Single replacements in a nanobody against a TfoX-like protein

The target is a TfoX-like protein from Actinomycetes.

Target sequence: MKPKISLKARLAYDDVAKGLADAGVVQGSMFGMPCLKIEKKMLGGLYGDAMTFKLPPEPREEALALTGAEHFDPGMGRPMKEWVVIPLEHSESWPKYAELALEFVSK

Starting nanobody, numbered sequentially along the chain: QLQLVESGGGLVQAGGSLRLSCTASGSPRFMGWFRQGPGKEREFVAYIIVRYDYTYYADSVKGRFTISRDNAKNTLYLQMNSLKSEDTAVYYCAARAVIRGRLYRVWGKGTRVTVSS

Backbone model:
């Protein structure tokens, strides 16, 4: 079963994408999941009512302390260590973590 | 185009302090410090996201180094306290610039820090 994406989550995600467009971030899709890319590298995405982000160590630890945040597991029982899922209730933080993810993946 | 000019490097005894400066000619989205020790790869030290005034540090410098910015002077600082010999490196100011929708890393030429025992 696919996780549902609420209108609120989609609008918050779209606002994040809009704030990164001037840096060359484009929206795409990965197996039906909306994602954000910079020069073909994924920095984050929309997973149900949450956003995923690839984060460096200290921001990652901070994000994981948010209630309901966890390492991203794409369903294989192997959580991706650099990736964090941040639920919609923390969507005011999504733009900040998107900027951090952008810097981290742009090397 | 964005230019970065570092200053403040030098020779300092272990346990001492030093403050690095980096003046930017533009308004970068991110600013930070990297360093390259002898025979090592360039490594992350500290960053600031300008819009959110959000700072973060490598584990090796946490609690000893403080990154800060003076928005009026367009200047980034790195206050380095409790210096150790392993902090000996060339320190590079770094920022990101957007040119025609592409994100580029811009580097200063570096400033040398030598920590003696």
């Amino acid at each position: 079963m696919k996780p549902k994406i609420s209108l609120k989550a989609r609008l918050a995600y779209d606002d994040v994408a809009k704030g990164l467009a001037d840096a060359g971030v484009v929206q795409g899709s990965m197996f039906g999941m909306p994602c954000l890319k910079i020069e073909k590298k994924m920095l984050g995405g929309l997973y149900g009512d949450a956003m995923t982000f690839k984060l460096p160590p200290e921001p990652r630890e901070e994000a994981l302390a948010l209630t309901g945040a966890e390492h991203f597991d794409p369903g294989m029982g192997r959580p991706m260590k650099e990736w964090v899922v941040i639920p919609l209730e923390h969507s005011e933080s999504w733009p900040k973590y998107a900027e951090l993810a952008l810097e981290f993946v742009s090397k | 185009q964005l230019q970065l000019v570092e200053s403040g490097g030098g020779l300092v005894q272990a346990g001492g302090s030093l403050r690095l400066s980096c003046t930017a000619s533009g308004s970068p989205r991110f600013m930070g410090w990297f360093r390259q020790g002898p025979g090592k790869e360039r490594e992350f030290v500290a960053y600031i996201i300008v819009r959110y005034d959000y700072t973060y540090y490598a584990d090796s410098v946490k609690g000893r180094f403080t990154i800060s910015r003076d928005n009026a002077k367009n200047t980034l600082y790195l206050q380095m306290n409790s210096l150790k010999s392993e902090d000996t490196a060339v320190y590079y100011c770094a920022a990101r610039a957007v040119i025609r929708g592409r994100l580029y890393r811009v580097w200063g030429k570096g400033t040398r820090v030598t920590v003696s025992s």

All structures and binding effects here are computed; none is measured.

1. P28A appears to improve predicted binding to the target. Neither proline nor alanine at binder position 28 makes steady contact with the target, so the contacts do not explain the gain. Removing proline's backbone constraint may let the loop settle more comfortably. This mutant becomes the current lead.

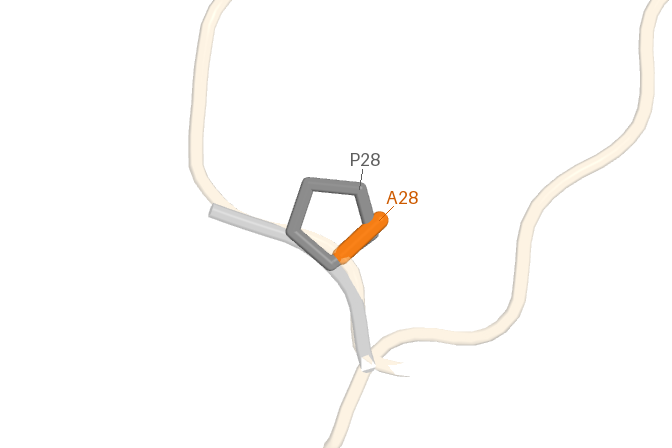
P28A, with no target residue near enough to draw; close-ups show the old side chain in gray, the new one in orange and any target residues in blue. Only one of the repeated predictions is pictured each time, with dashes for its possible hydrogen bonds; some don't hold up in repeat predictions, and the text doesn't count them.

2. In this binder, Y47K boosts modelled binding. The tyrosine lies against target E103 and hydrogen-bonds to it; lysine keeps the packing and forms a salt bridge. Binder R96 and R105 give up their own bridges to E103, while binder I49 and Y56 gain contacts with it and binder Y54 reaches target P59. Position 47 may be a better place from which to pair with this glutamate. Y47K joins P28A in the current lead.

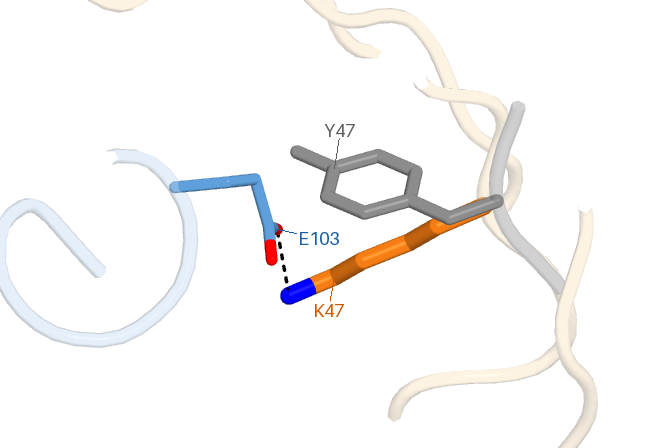
Y47K beside target E103.

3. Consider I49V. Relative to the current lead, predicted affinity is neither appreciably raised nor lowered. Valine is one carbon smaller but rests against the same target helix residues, E99, L100 and E103, so either branched hydrophobic side chain seems adequate. I49 stays.

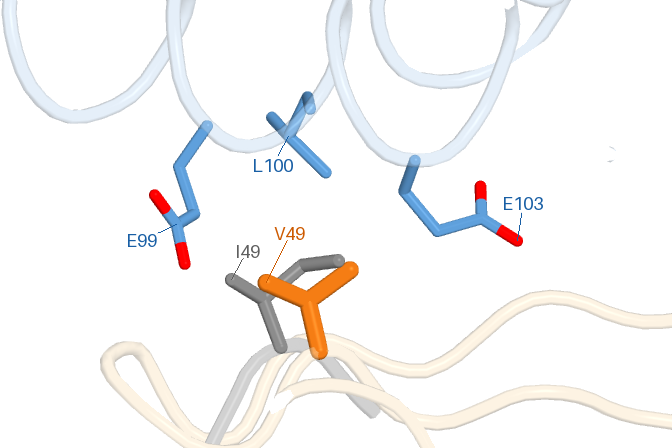
I49V with target E99, L100 and E103.

4. The Y104E replacement essentially spares computed affinity for the target. Neither side chain engages the target steadily, which probably explains why an acid can stand in for an aromatic ring. The current lead is unchanged.

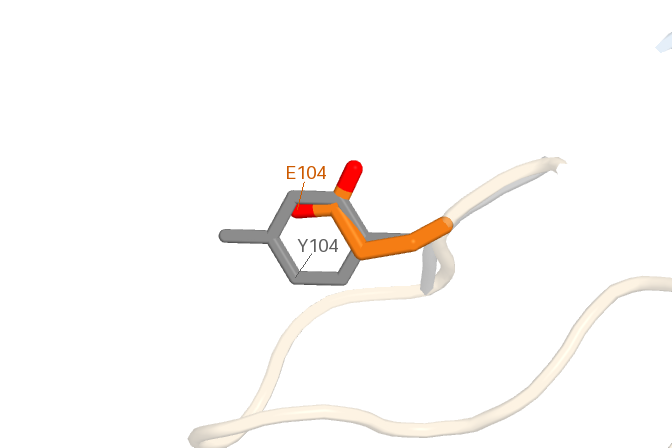
Y104E, with no target residue close enough to show.

5. Predicted binding to the target after R96E: reduced. In the current lead, binder R96 lies against target S106 and K107, the end of the chain, and hydrogen-bonds to their backbones. Glutamate holds neither residue, and binder R105 also loses its bond to the K107 backbone. A likely reason is that a carboxylate cannot donate hydrogen bonds to backbone oxygens as arginine does. R96 stays.

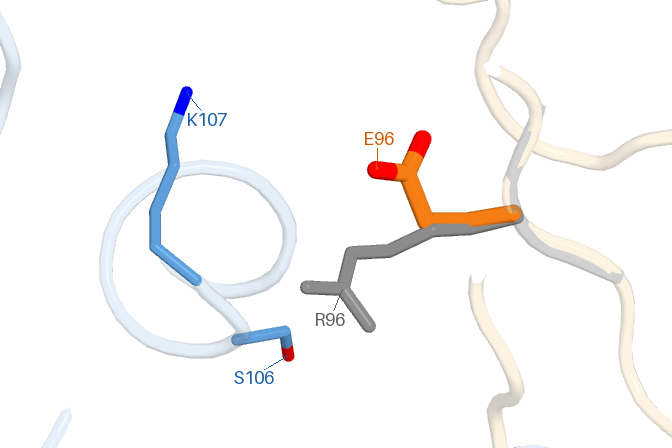
R96E with target S106 and K107.

6. Annotation for the binder: with R100G, it is expected to bind the target much as before. Binder position 100 has no lasting target contact in either form. Binder R96 stops packing against target K107, apparently at little cost. The replacement is not carried forward.

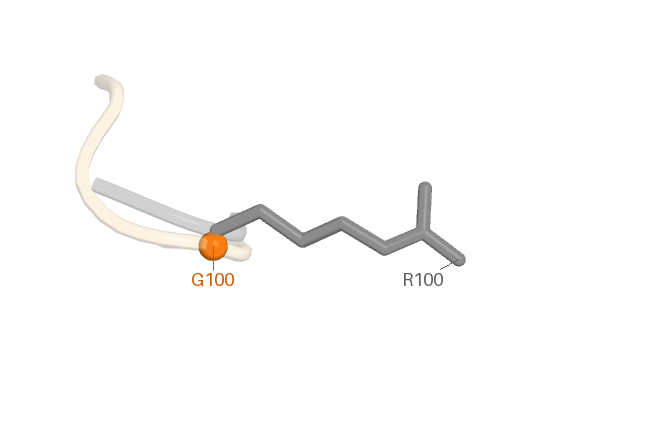
R100G, with no target residue within drawing range.

7. R29Y appears to impair predicted binding severely. Binder R29 forms salt bridges with target D22 and E99 and a hydrogen bond to the backbone of target G19, linking two helical stretches. The mutant cannot be placed reliably on the target, so the tyrosine's contacts are unknown. Losing a positive charge between two acids is a plausible cause. R29 stays.

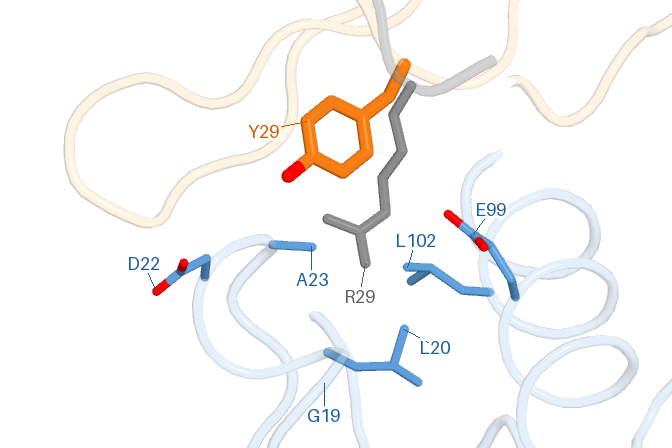
R29Y among target G19, D22, E99 and their neighbours.

8. In this binder, F30Y boosts predicted binding. Phenylalanine sits against target E99, L102 and E103. Tyrosine preserves that packing and adds hydrogen bonds to both the side chain and the backbone of E99. The added hydroxyl seems to give a well-seated ring a polar anchor, outweighing the loss of the bond between binder R105 and the target K107 backbone. The current lead now carries P28A, F30Y and Y47K.

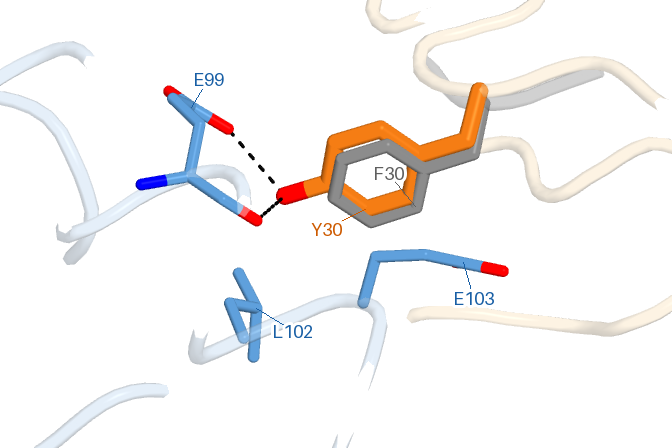
F30Y against target E99, L102 and E103.

9. Consider Y54I. Relative to the current lead, modelled affinity is sharply lowered. Binder Y54 spans target P59, E62, K96 and L100 and hydrogen-bonds to E62, whereas isoleucine reaches only K96. Binder Y56 picks up a bond to E62 but leaves target P56, and binder K47 and I49 lose their packing against target E103. The shorter, branched side chain probably cannot span the two target helices. Y54 stays.

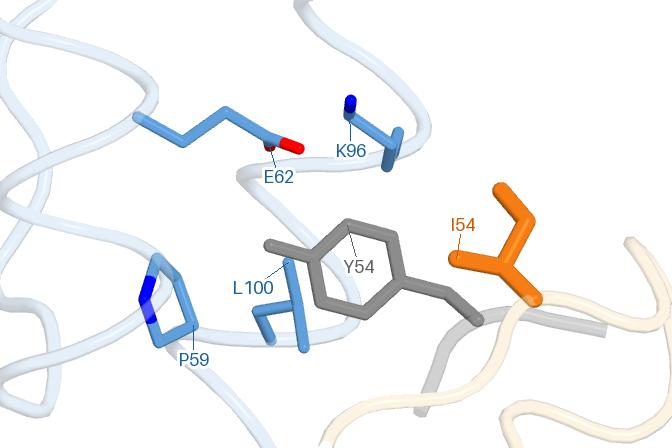
Y54I with target P59, E62, K96 and L100.

10. The Y56F replacement largely spares predicted affinity. The ring still meets target P56, P59 and L100, though no longer E58. Elsewhere, binder R29 and R96 gain contacts while binder Y30 and Y54 shed some. The ring seems to matter more than the hydroxyl at this position. The current lead keeps Y56.

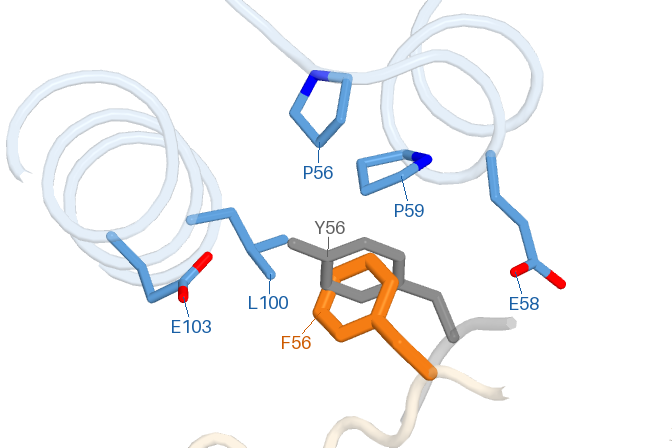
Y56F with target P56, E58, P59, L100 and E103.

11. Computed binding after R100G, now in the lead containing Y30: about unchanged. Again, neither arginine nor glycine holds on to the target. Binder R105 regains its hydrogen bond to the target K107 backbone without evident benefit, and the mutant is set aside.

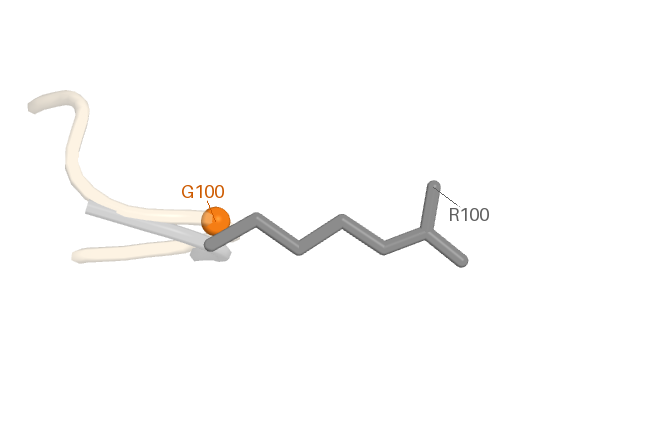
R100G, with no target residue near enough to include.

12. Annotation for the binder: Y104E, also repeated with Y30 present, makes little difference to predicted binding. Both residues remain without a steady partner on the target. The backbone hydrogen bond between binder G101 and target G24 disappears, which suggests that this bond is dispensable. Y104 stays.

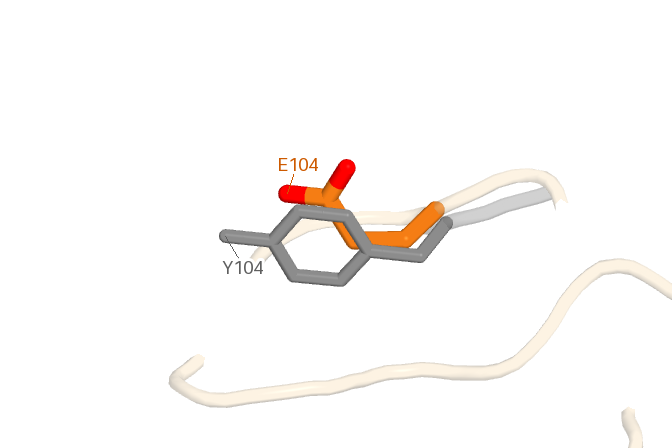
Y104E, with no target residue within drawing range.

13. Y54F appears to impair modelled binding. Phenylalanine still touches target E62, K96 and L100, but loses the hydrogen bond to E62 and the contact with target P59. The penalty is milder than for isoleucine, suggesting that ring and hydroxyl both contribute here, unlike at binder position 56. The current lead keeps its tyrosine.

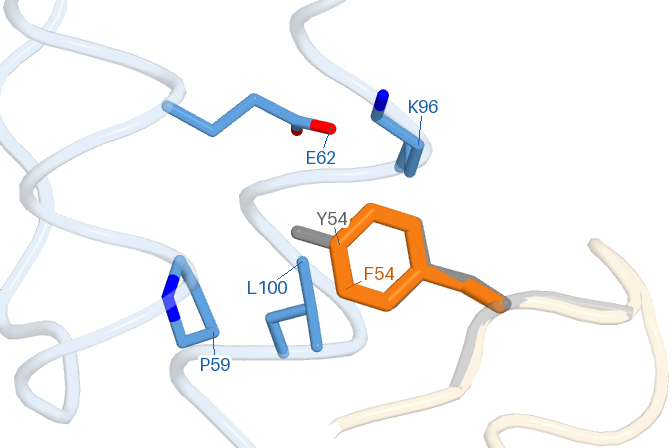
Y54F with target P59, E62, K96 and L100.

14. In this binder, which now has Y30 next door, R29Y again greatly reduces predicted binding. The arginine that holds target G19, D22 and E99 is removed, and no trustworthy bound arrangement emerges. The bonds from binder Y30 to target E99 apparently cannot make up for it. R29 stays.

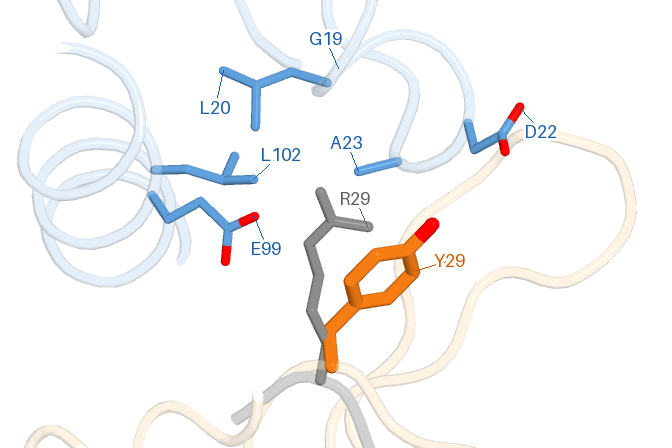
R29Y with target G19, D22, E99 and nearby residues.

15. Consider Y52A. Relative to the current lead, computed affinity is lowered. The tyrosine covers target P95, K96 and E99, while alanine touches only K96. Binder Y54 and Y57 lose their hydrogen bonds to target E62 and E58, respectively, and binder Y30 no longer packs against E99. New contacts from binder R51 to target G19 and D22, and from binder R29 to target A23, do not compensate. The large ring may help keep its neighbours seated. Y52 stays.

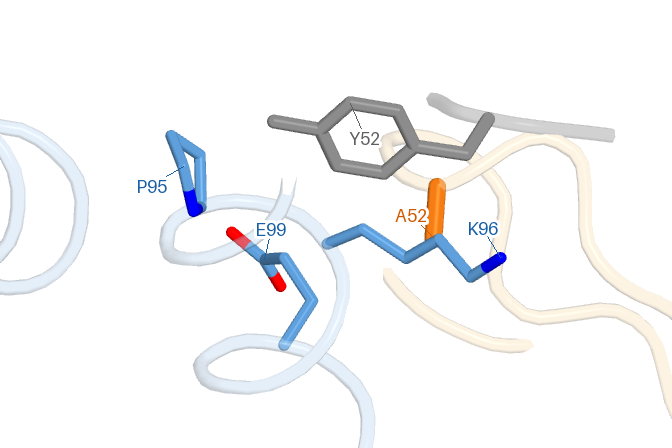
Y52A with target P95, K96 and E99.

16. The L103Q replacement badly compromises predicted affinity. Binder L103 makes a hydrophobic contact with target L102; glutamine instead hydrogen-bonds to target S106. Binder Y30 also loses packing against target E99, while binder R29 gains it at target A23. A hydrogen bond that competes with water is probably a poor exchange for two leucines in contact. The leucine is kept.

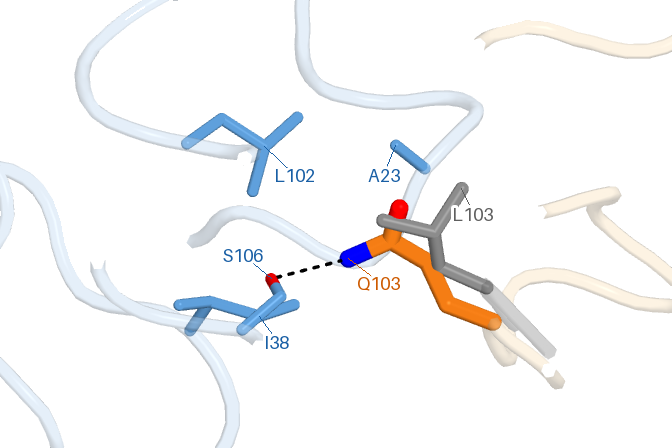
L103Q with target A23, I38, L102 and S106.

17. Modelled binding to the target after G101P: greatly reduced. Binder G101 makes a backbone-to-backbone hydrogen bond with target G24, and the proline mutant has no dependable placement on the target. Proline lacks an amide hydrogen, but mutant 12 loses this bond without clear harm, so distortion of the loop by the rigid ring is the likelier explanation. G101 stays.

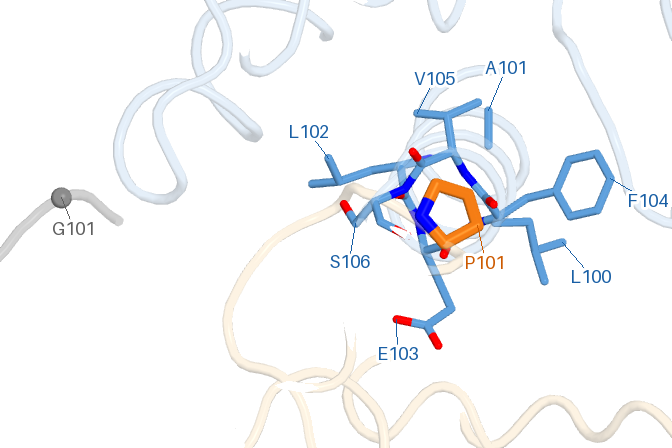
G101P laid onto the earlier design's pose, with target L100 through S106.

18. Annotation for the binder: Y30R is predicted to make it bind the target far worse. Tyrosine lies against target E99, L102 and E103 and hydrogen-bonds to E99; with arginine, the complex is too uncertain to assign contacts. Since phenylalanine also supports a modelled complex, this site seems to call for an aromatic ring more than a positive charge, despite the nearby acids. Y30 stays.

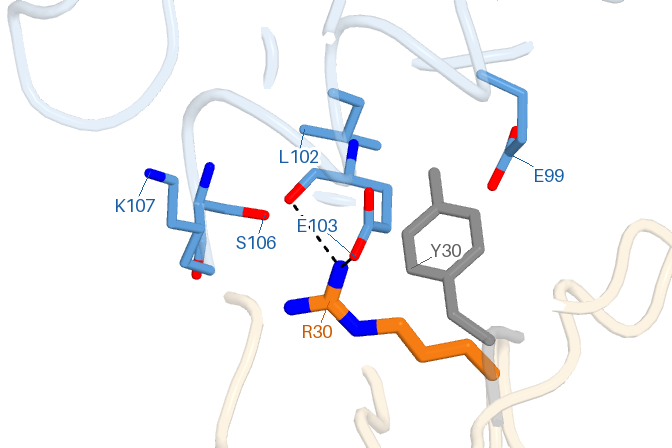
Y30R with target E99, L102, E103, S106 and K107.

The best design overall carries P28A, F30Y and Y47K. It is predicted to bind far better than the starting nanobody, and its interface is modelled with confidence.

Final sequence: QLQLVESGGGLVQAGGSLRLSCTASGSARYMGWFRQGPGKEREFVAKIIVRYDYTYYADSVKGRFTISRDNAKNTLYLQMNSLKSEDTAVYYCAARAVIRGRLYRVWGKGTRVTVSS

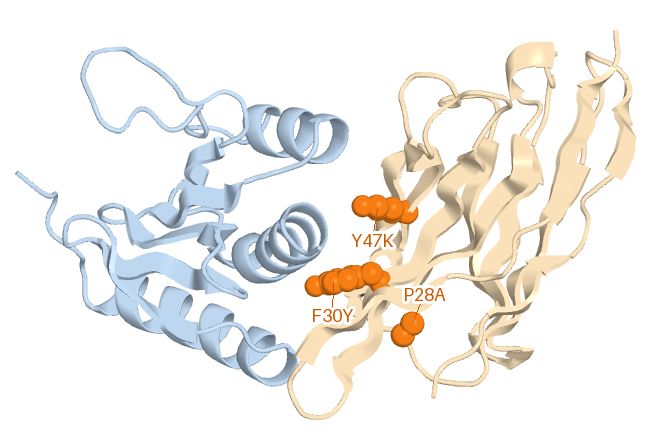
The final complex, with the target in pale blue, the binder in pale orange and the side chains changed by P28A, F30Y and Y47K as orange spheres.

The predictions favor a binder that covers the target helix from P95 to E103 with aromatic and hydrophobic side chains and meets its acids with well-placed positive charges. On the binder, that means R29 between target D22 and E99, K47 at target E103, and tyrosines at 30 and 54, whose rings pack while their hydroxyls bond to target E99 and E62. Binder Y52 adds broad packing, binder L103 pairs with target L102, and binder R96 holds the end of the target chain. In the binder's loops, alanine is favored over proline at 28, and glycine over proline at 101. Valine at 49, phenylalanine at 56, glycine at 100 and glutamate at 104 are each tolerated without predicted gain. The predictions argue against tyrosine at 29, arginine at 30, trimming the tyrosines at 52 or 54, reversing the charge at 96, and putting polar glutamine at 103.